# Residue replacements in a minibinder against small nuclear ribonucleoprotein E

The binder covered a β-sheet edge of small nuclear ribonucleoprotein E, together with the adjoining sheet face and a largely nonpolar stretch around the N-terminal helix. This eukaryotic target is a subunit of the spliceosomal Sm ring. All structures and outcomes described here were computed, and none was tested experimentally.

Target sequence: MSSKVQKIMVQPINLIFRYLQNKSRVQIWLFDKTDLRIEGQIIGFDEFMNLVLESAEEVDVKNNTRVKVGRLLLKGDNITLIQGVEQ

Starting binder, 74 residues: SDEKLVEIIMEILREIVKEFVKDGGEYSISEEEFVEILREKLEERGVADIPKIIEEIVSAIKNGKIIPRGLVIN

A model of the two together, with the target as the first chain:
Amino acid sequence: MSSKVQKIMVQPINLIFRYLQNKSRVQIWLFDKTDLRIEGQIIGFDEFMNLVLESAEEVDVKNNTRVKVGRLLLKGDNITLIQGVEQ
Amino acid sequence: SDEKLVEIIMEILREIVKEFVKDGGEYSISEEEFVEILREKLEERGVADIPKIIEEIVSAIKNGKIIPRGLVIN
């Protein structure tokens, strides 16, 4: 019987909730695509880290170009990193 | 340049997530172990000033500036 309390210093879901509350823009690094990122405002999420982004853009990192895509759903399995965007 | 350093850091974090976080699940790692993995990967890339860079990465994660999907650091 384990007497250890699970130590959790960083809880991703709490950090995502903070972005949702603040309507902060984030840049999403994708699991397999290194030349493409998604940037947008988090307006919804679930326990699987599926994200709904508003005013989203596809960012082509290699060509340094952006395509507006509006509102979209990102499946958590495709997300590697979520990075806050400073403006 | 800062932009190149940020790109290196983000690729290291992406590698860690891909290496440790299986099939959309979670992986729990101690801060001490995470720091050692960061150090190894930064050394592989010849990054200068590694102790300072590690502290900045850990701070960014603790403050939610960077969220590595599925990586629970304790």

Each variant was made from, and compared with, the working design, meaning the best design up to that point.

## 1. I67V and R69S

Binder Ile67 lay against target Pro12, Leu15, Ile16, Tyr19 and Ile82, pairing its backbone with Ile82. Binder Arg69 contacted target Met49, Gly76, Ile79 and Thr80, hydrogen-bonding to the Gly76 and Ile79 backbones through its side chain and to Thr80 through its main chain.

The variant scored far below the starting design and could not be placed reliably on the target. The shorter side chains probably gave up both nonpolar contact and hydrogen bonds, although their effects were not separated.

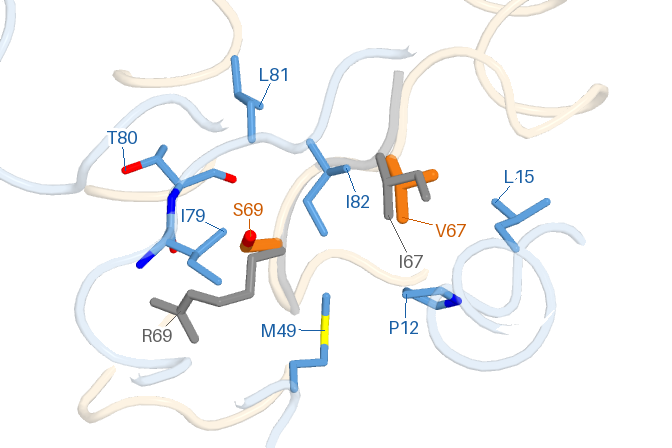
R69S and I67V, superimposed on the earlier pose near target Leu15, Met49, Ile79 and Ile82, with old side chains gray, new ones orange and target residues blue. These views use one predicted model apiece and draw its polar contacts as dashes; some don't hold up in repeat predictions, and the text doesn't count them.

## 2. R69E and I73V

Binder Arg69, hydrogen-bonded to target Gly76 and Ile79, became glutamate. Binder Ile73, which touched target Val10 and paired with its backbone, became valine.

This combination was computed to be strongly unfavorable, and no dependable binding geometry emerged. Glutamate cannot donate hydrogen bonds to backbone carbonyls as arginine does, a plausible cause, though I73V may have contributed.

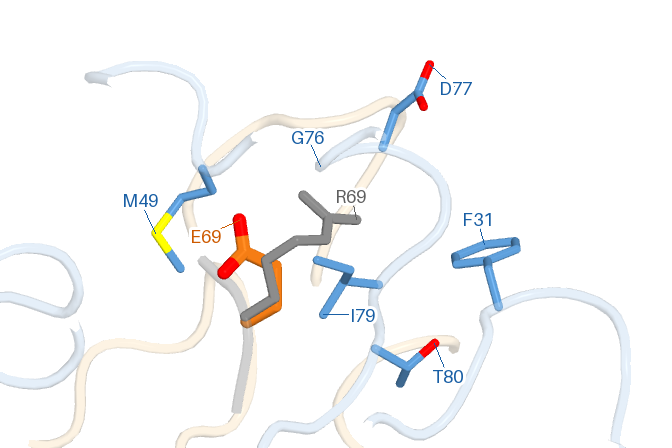
R69E among target Met49, Gly76, Asp77, Ile79 and Thr80.

## 3. L13V and P68R

Leu13 in the binder's first helix and Pro68 in its second strand both rested on target Leu81. With both replaced, the variant scored far below the working design. Its position on the target was uncertain. Shortening one nonpolar neighbor of Leu81 and giving the other a charge may have disrupted a small hydrophobic cluster.

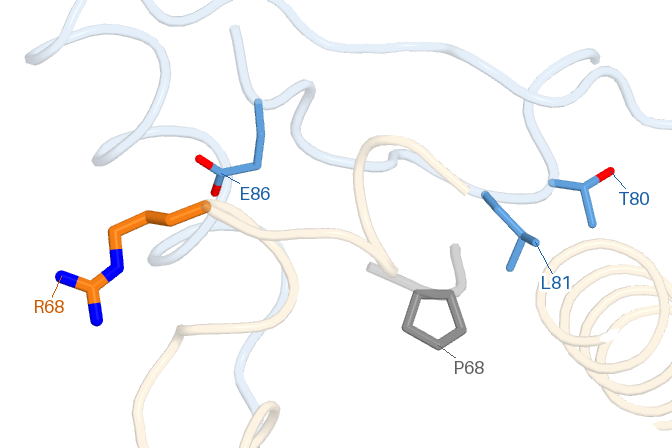
P68R, overlaid on the earlier pose, with target Thr80, Leu81 and Glu86.

## 4. V6K

Val6, in the binder's first helix, had no persistent contact with the target. Its replacement by lysine was computed to be highly favorable, and the variant became the working design.

Lys6 made no persistent contact either, so the contacts did not explain the gain. Lysine generally suits an exposed helix better than β-branched valine, which may have helped the binder's fold.

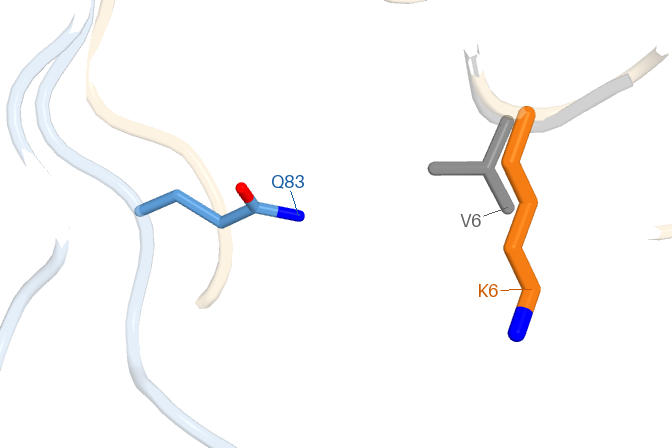
V6K with target Gln83.

## 5. R14H and E40K

Arg14, in the binder's first helix, hydrogen-bonded to the backbones of target Leu30 and Phe31 and touched Thr80. Glu40, in its second helix, had no regular partner on the target. The variant scored above the working design, and both replacements were carried forward alongside V6K.

His14 lay against target Trp29 and Thr80 and hydrogen-bonded to Thr80. Binder Lys40 remained unengaged, and binder Ile67 lost contact with target Pro12. A compact, polar ring may suit the space between tryptophan and threonine, but the gain could not be assigned to histidine alone.

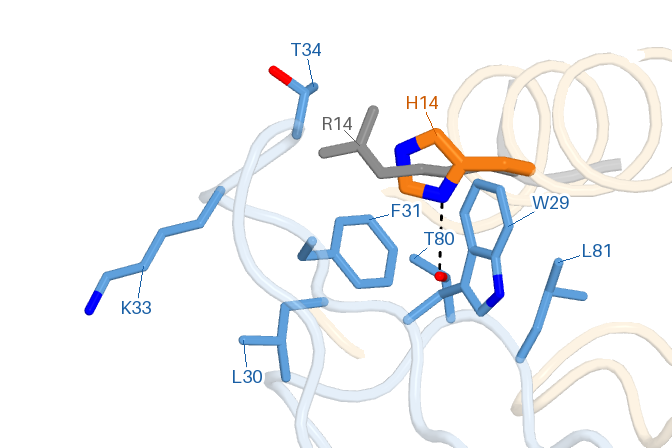
R14H near target Trp29, Leu30, Phe31 and Thr80.

## 6. I66N

Ile66, in the binder's second strand, only grazed target Leu81 and Ile82. Asparagine here was computed to be strongly unfavorable.

Asn66 made similarly faint contacts, now including target Gln83. Binder Ile67 regained target Pro12, but binder Glu11 lost a contact with target Trp29, and binder His14 its hydrogen bond to target Thr80. Isoleucine may have supported the strand and its alignment with the first helix.

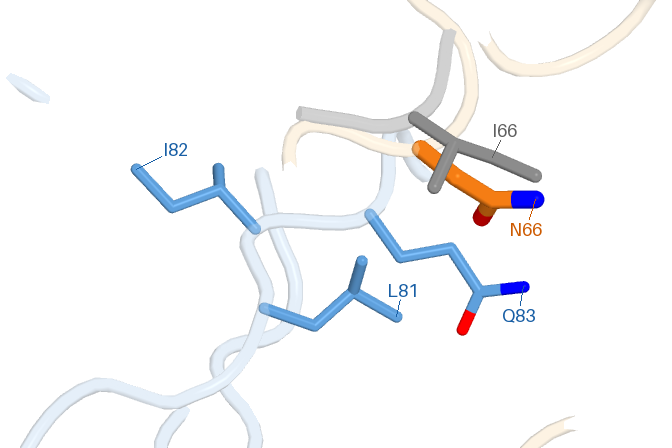
I66N beside target Leu81, Ile82 and Gln83.

## 7. K62E

Lys62, in the binder's third helix, brushed target Val5, Gln6 and Val10. The charge-reversed variant scored about level with the working design and was not kept. Glu62 formed a salt bridge with target Lys7, perhaps too exposed to water to add much.

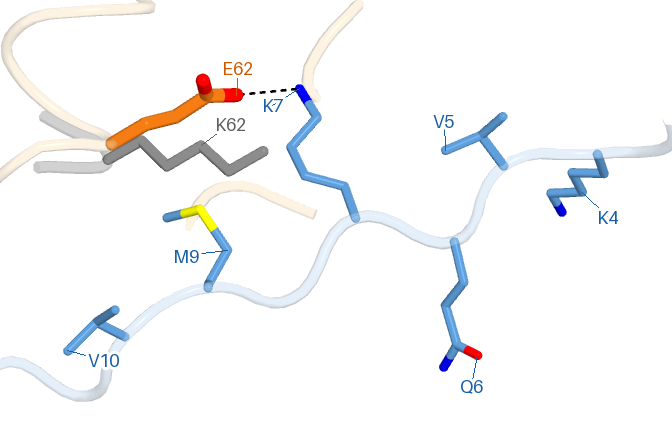
K62E with target Val5, Gln6, Lys7 and Val10.

## 8. D2N and V35I

Neither Asp2 in the binder's first helix nor Val35 in its second consistently touched the target. The pair of replacements was computed to be roughly neutral and was set aside. Both new residues also lacked lasting target contacts, and the fold presumably tolerated these conservative changes.

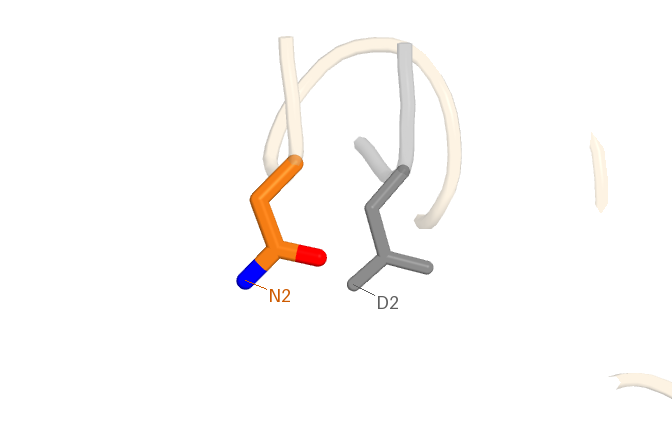
D2N, with no target residue close enough to be drawn.

## 9. G64Y

The backbone of binder Gly64, in a loop, hydrogen-bonded to target Tyr19. With tyrosine there, the design scored far below its parent. Tyr64 reached target Leu15, but the bond to Tyr19 was gone. The loop may have depended on glycine's small size or backbone freedom.

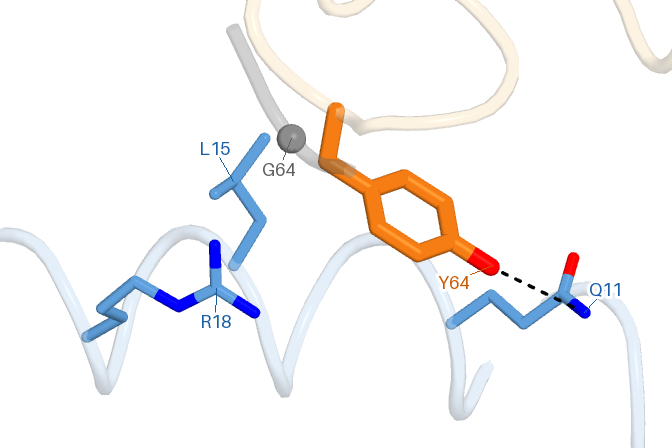
G64Y near target Gln11, Leu15 and Arg18.

## 10. I61M

Ile61, in the binder's third helix, made glancing contact with target Ile8 and Val10. Methionine made little computed difference and was not adopted.

Met61 had no stable target contact. Binder His14 lost its hydrogen bond to target Thr80, and binder Ile67 its packing against target Ile82, suggesting that neither interaction was indispensable.

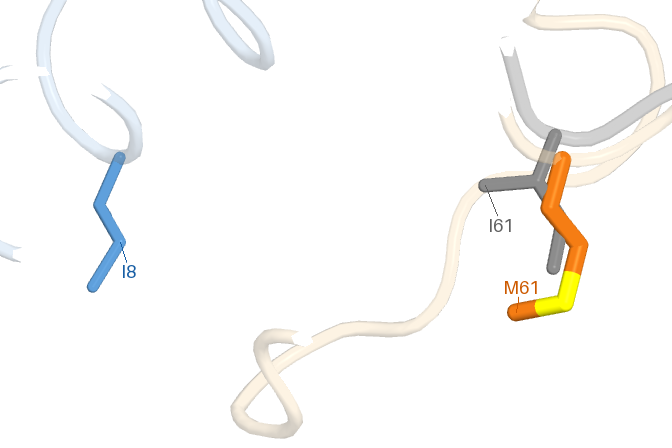
I61M with target Ile8.

## 11. V17Q

Val17, in the binder's first helix, sat against target Thr80. Glutamine was computed to be highly unfavorable.

Gln17 kept that contact and added a hydrogen bond to the Thr80 backbone. Binder Lys6, Met10 and Ile66 gained contacts with target Trp29, Thr80 and Leu81, respectively. However, Met10 left target Leu81 and Gln83, and binder Glu7 lost its salt bridge to target Arg37. The longer, polar side chain appeared to shift the helix out of a better fit.

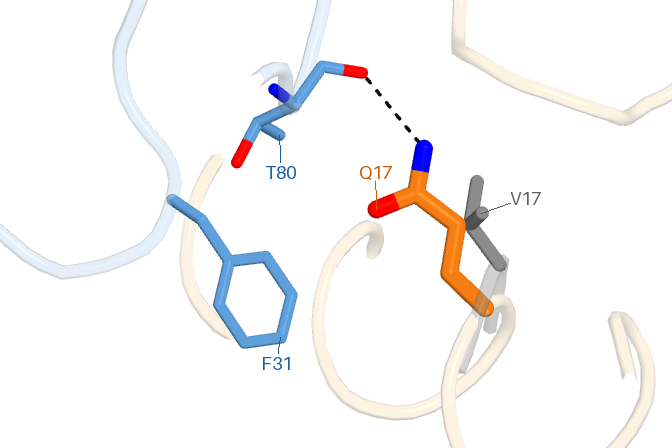
V17Q near target Phe31 and Thr80, with the earlier binder superimposed on the new pose.

## 12. M10H and I73Y

Binder Met10 spanned target Trp29, Leu81 and Gln83, while binder Ile73, in the third strand, now touched target Ile8. The double variant scored far below the working design.

His10 contacted target Trp29 and Thr34, and Tyr73 only skimmed target Ile8 and Met9. Binder Glu11 lost target Trp29, while binder Ile67 and Arg69 gained target Pro12 and Asp77, respectively. Flexible methionine probably covered the sheet better, although either replacement could have been responsible.

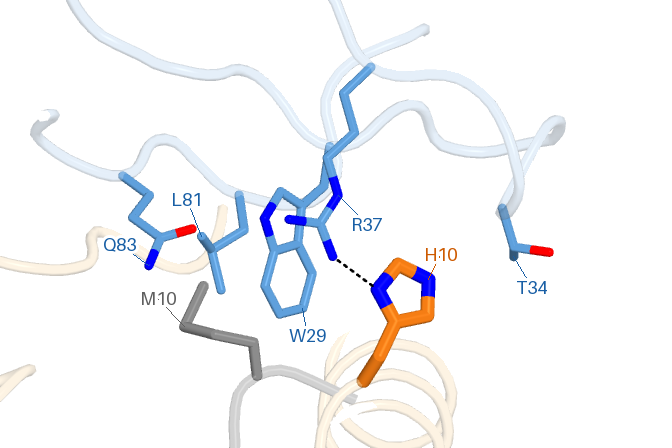
M10H among target Trp29, Thr34, Leu81 and Gln83.

## 13. H14R and I67V

Binder His14, which touched target Trp29 and Thr80, reverted to arginine. Binder Ile67, against target Leu15, Tyr19 and Ile82, became valine. Together they were computed to be unfavorable.

Arg14 recovered its original contacts, and binder Glu11 lost target Trp29. Val67 kept the backbone pairing with target Ile82 but packed against Pro12, Leu15 and Ile16, while binder Ile61 and Ile73 re-engaged target Val10. Reduced coverage of target Trp29 and Tyr19 may have outweighed these gains, with each replacement's share unknown.

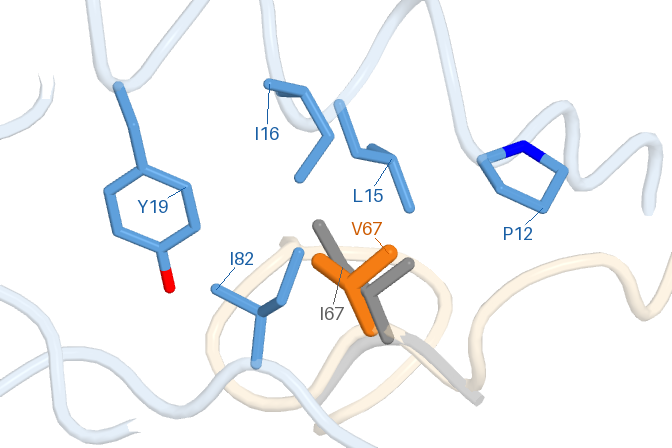
I67V with target Pro12, Leu15, Ile16, Tyr19 and Ile82.

## 14. K65S and I67R

Binder Lys65, in a loop, paired its backbone with target Gly84, and binder Ile67 occupied the patch formed by target Leu15, Tyr19 and Ile82. The variant scored far below the working design, without a trustworthy docked arrangement. Placing arginine's charge on a hydrophobic patch was the likelier cause, though it was not tested alone.

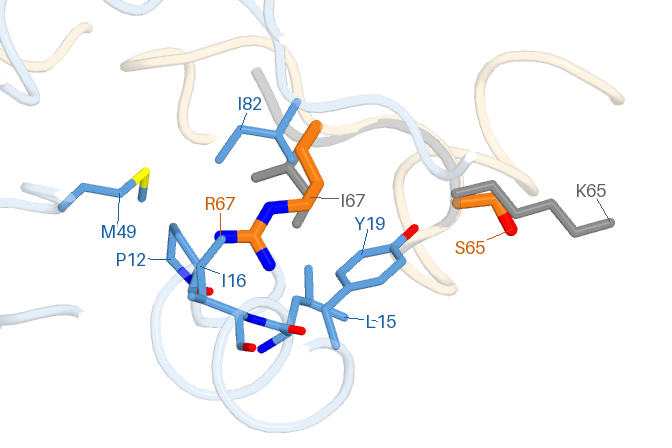
I67R and K65S, laid over the earlier pose, near target Leu15, Tyr19 and Ile82.

## 15. V72Q

Val72, in the binder's third strand, contacted target Met9. Glutamine scored about the same and was not retained. The contact disappeared, suggesting that it had contributed little.

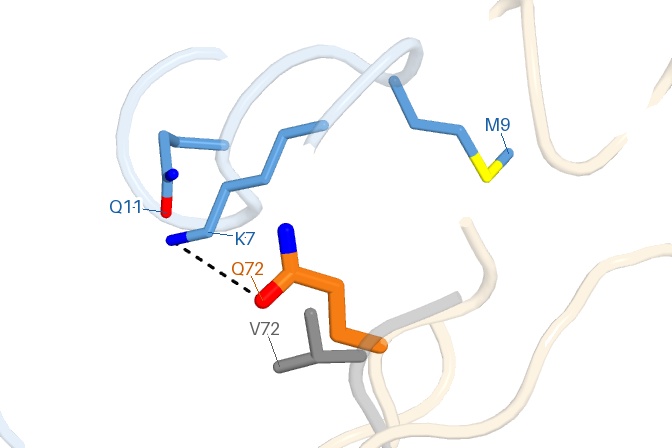
V72Q near target Lys7, Met9 and Gln11.

## 16. K65Y

Binder Lys65, joined backbone to backbone with target Gly84, became tyrosine. This replacement was computed to be unfavorable.

Tyr65 preserved the pairing, packed against Gly84 and added hydrogen bonds to target Tyr19 and the Gly84 backbone. These richer contacts did not account for the decline.

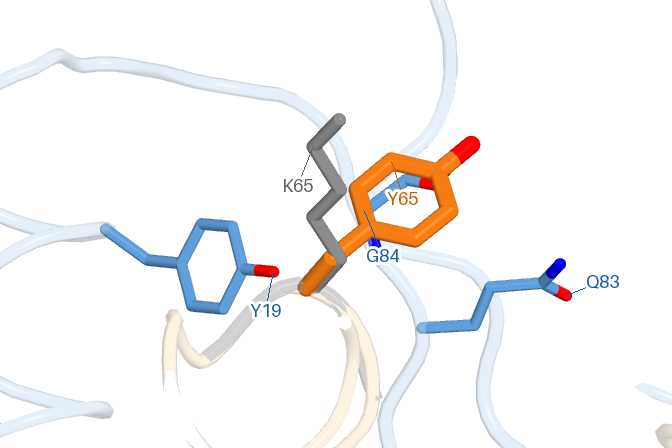
K65Y with target Tyr19, Gln83 and Gly84.

## The resulting design and the target's preferences

The best design carried V6K, R14H and E40K. It scored far above the start, and its interface was predicted with confidence.

Final binder: SDEKLKEIIMEILHEIVKEFVKDGGEYSISEEEFVEILRKKLEERGVADIPKIIEEIVSAIKNGKIIPRGLVIN

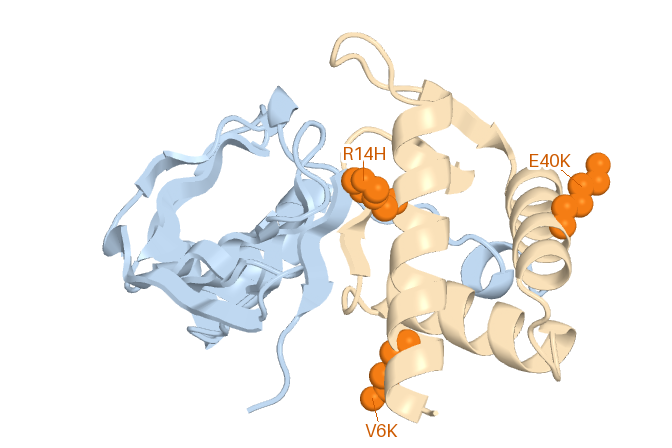
The final complex, with the target pale blue, the binder pale orange and the side chains from V6K, R14H and E40K as orange spheres.

The predictions favored a binder that followed the target's sheet edge, with backbone hydrogen bonds from binder positions 65, 67 and 69 to target Gly84, Ile82 and Thr80. Along this segment they favored glycine at 64, nonpolar isoleucines at 66 and 67, and arginine at 69 to meet the target's backbone carbonyls.

On the first helix, they favored nonpolar Met10, Leu13 and Val17 over target Trp29, Thr80 and Leu81, with binder His14 alongside and binder Glu7 paired with target Arg37. Evidence for binder positions 10, 13, 14, 67 and 69 came only from double replacements, and position 7 was never varied. Lysine at binder position 6 gave the largest gain without a lasting target contact, while positions 61, 62 and 72 tolerated the changes tried.

The predictions argued against charge in the hydrophobic patches, bulk at binder position 64, tyrosine at 65, and polar amides at 17 and 66, even where a replacement added hydrogen bonds.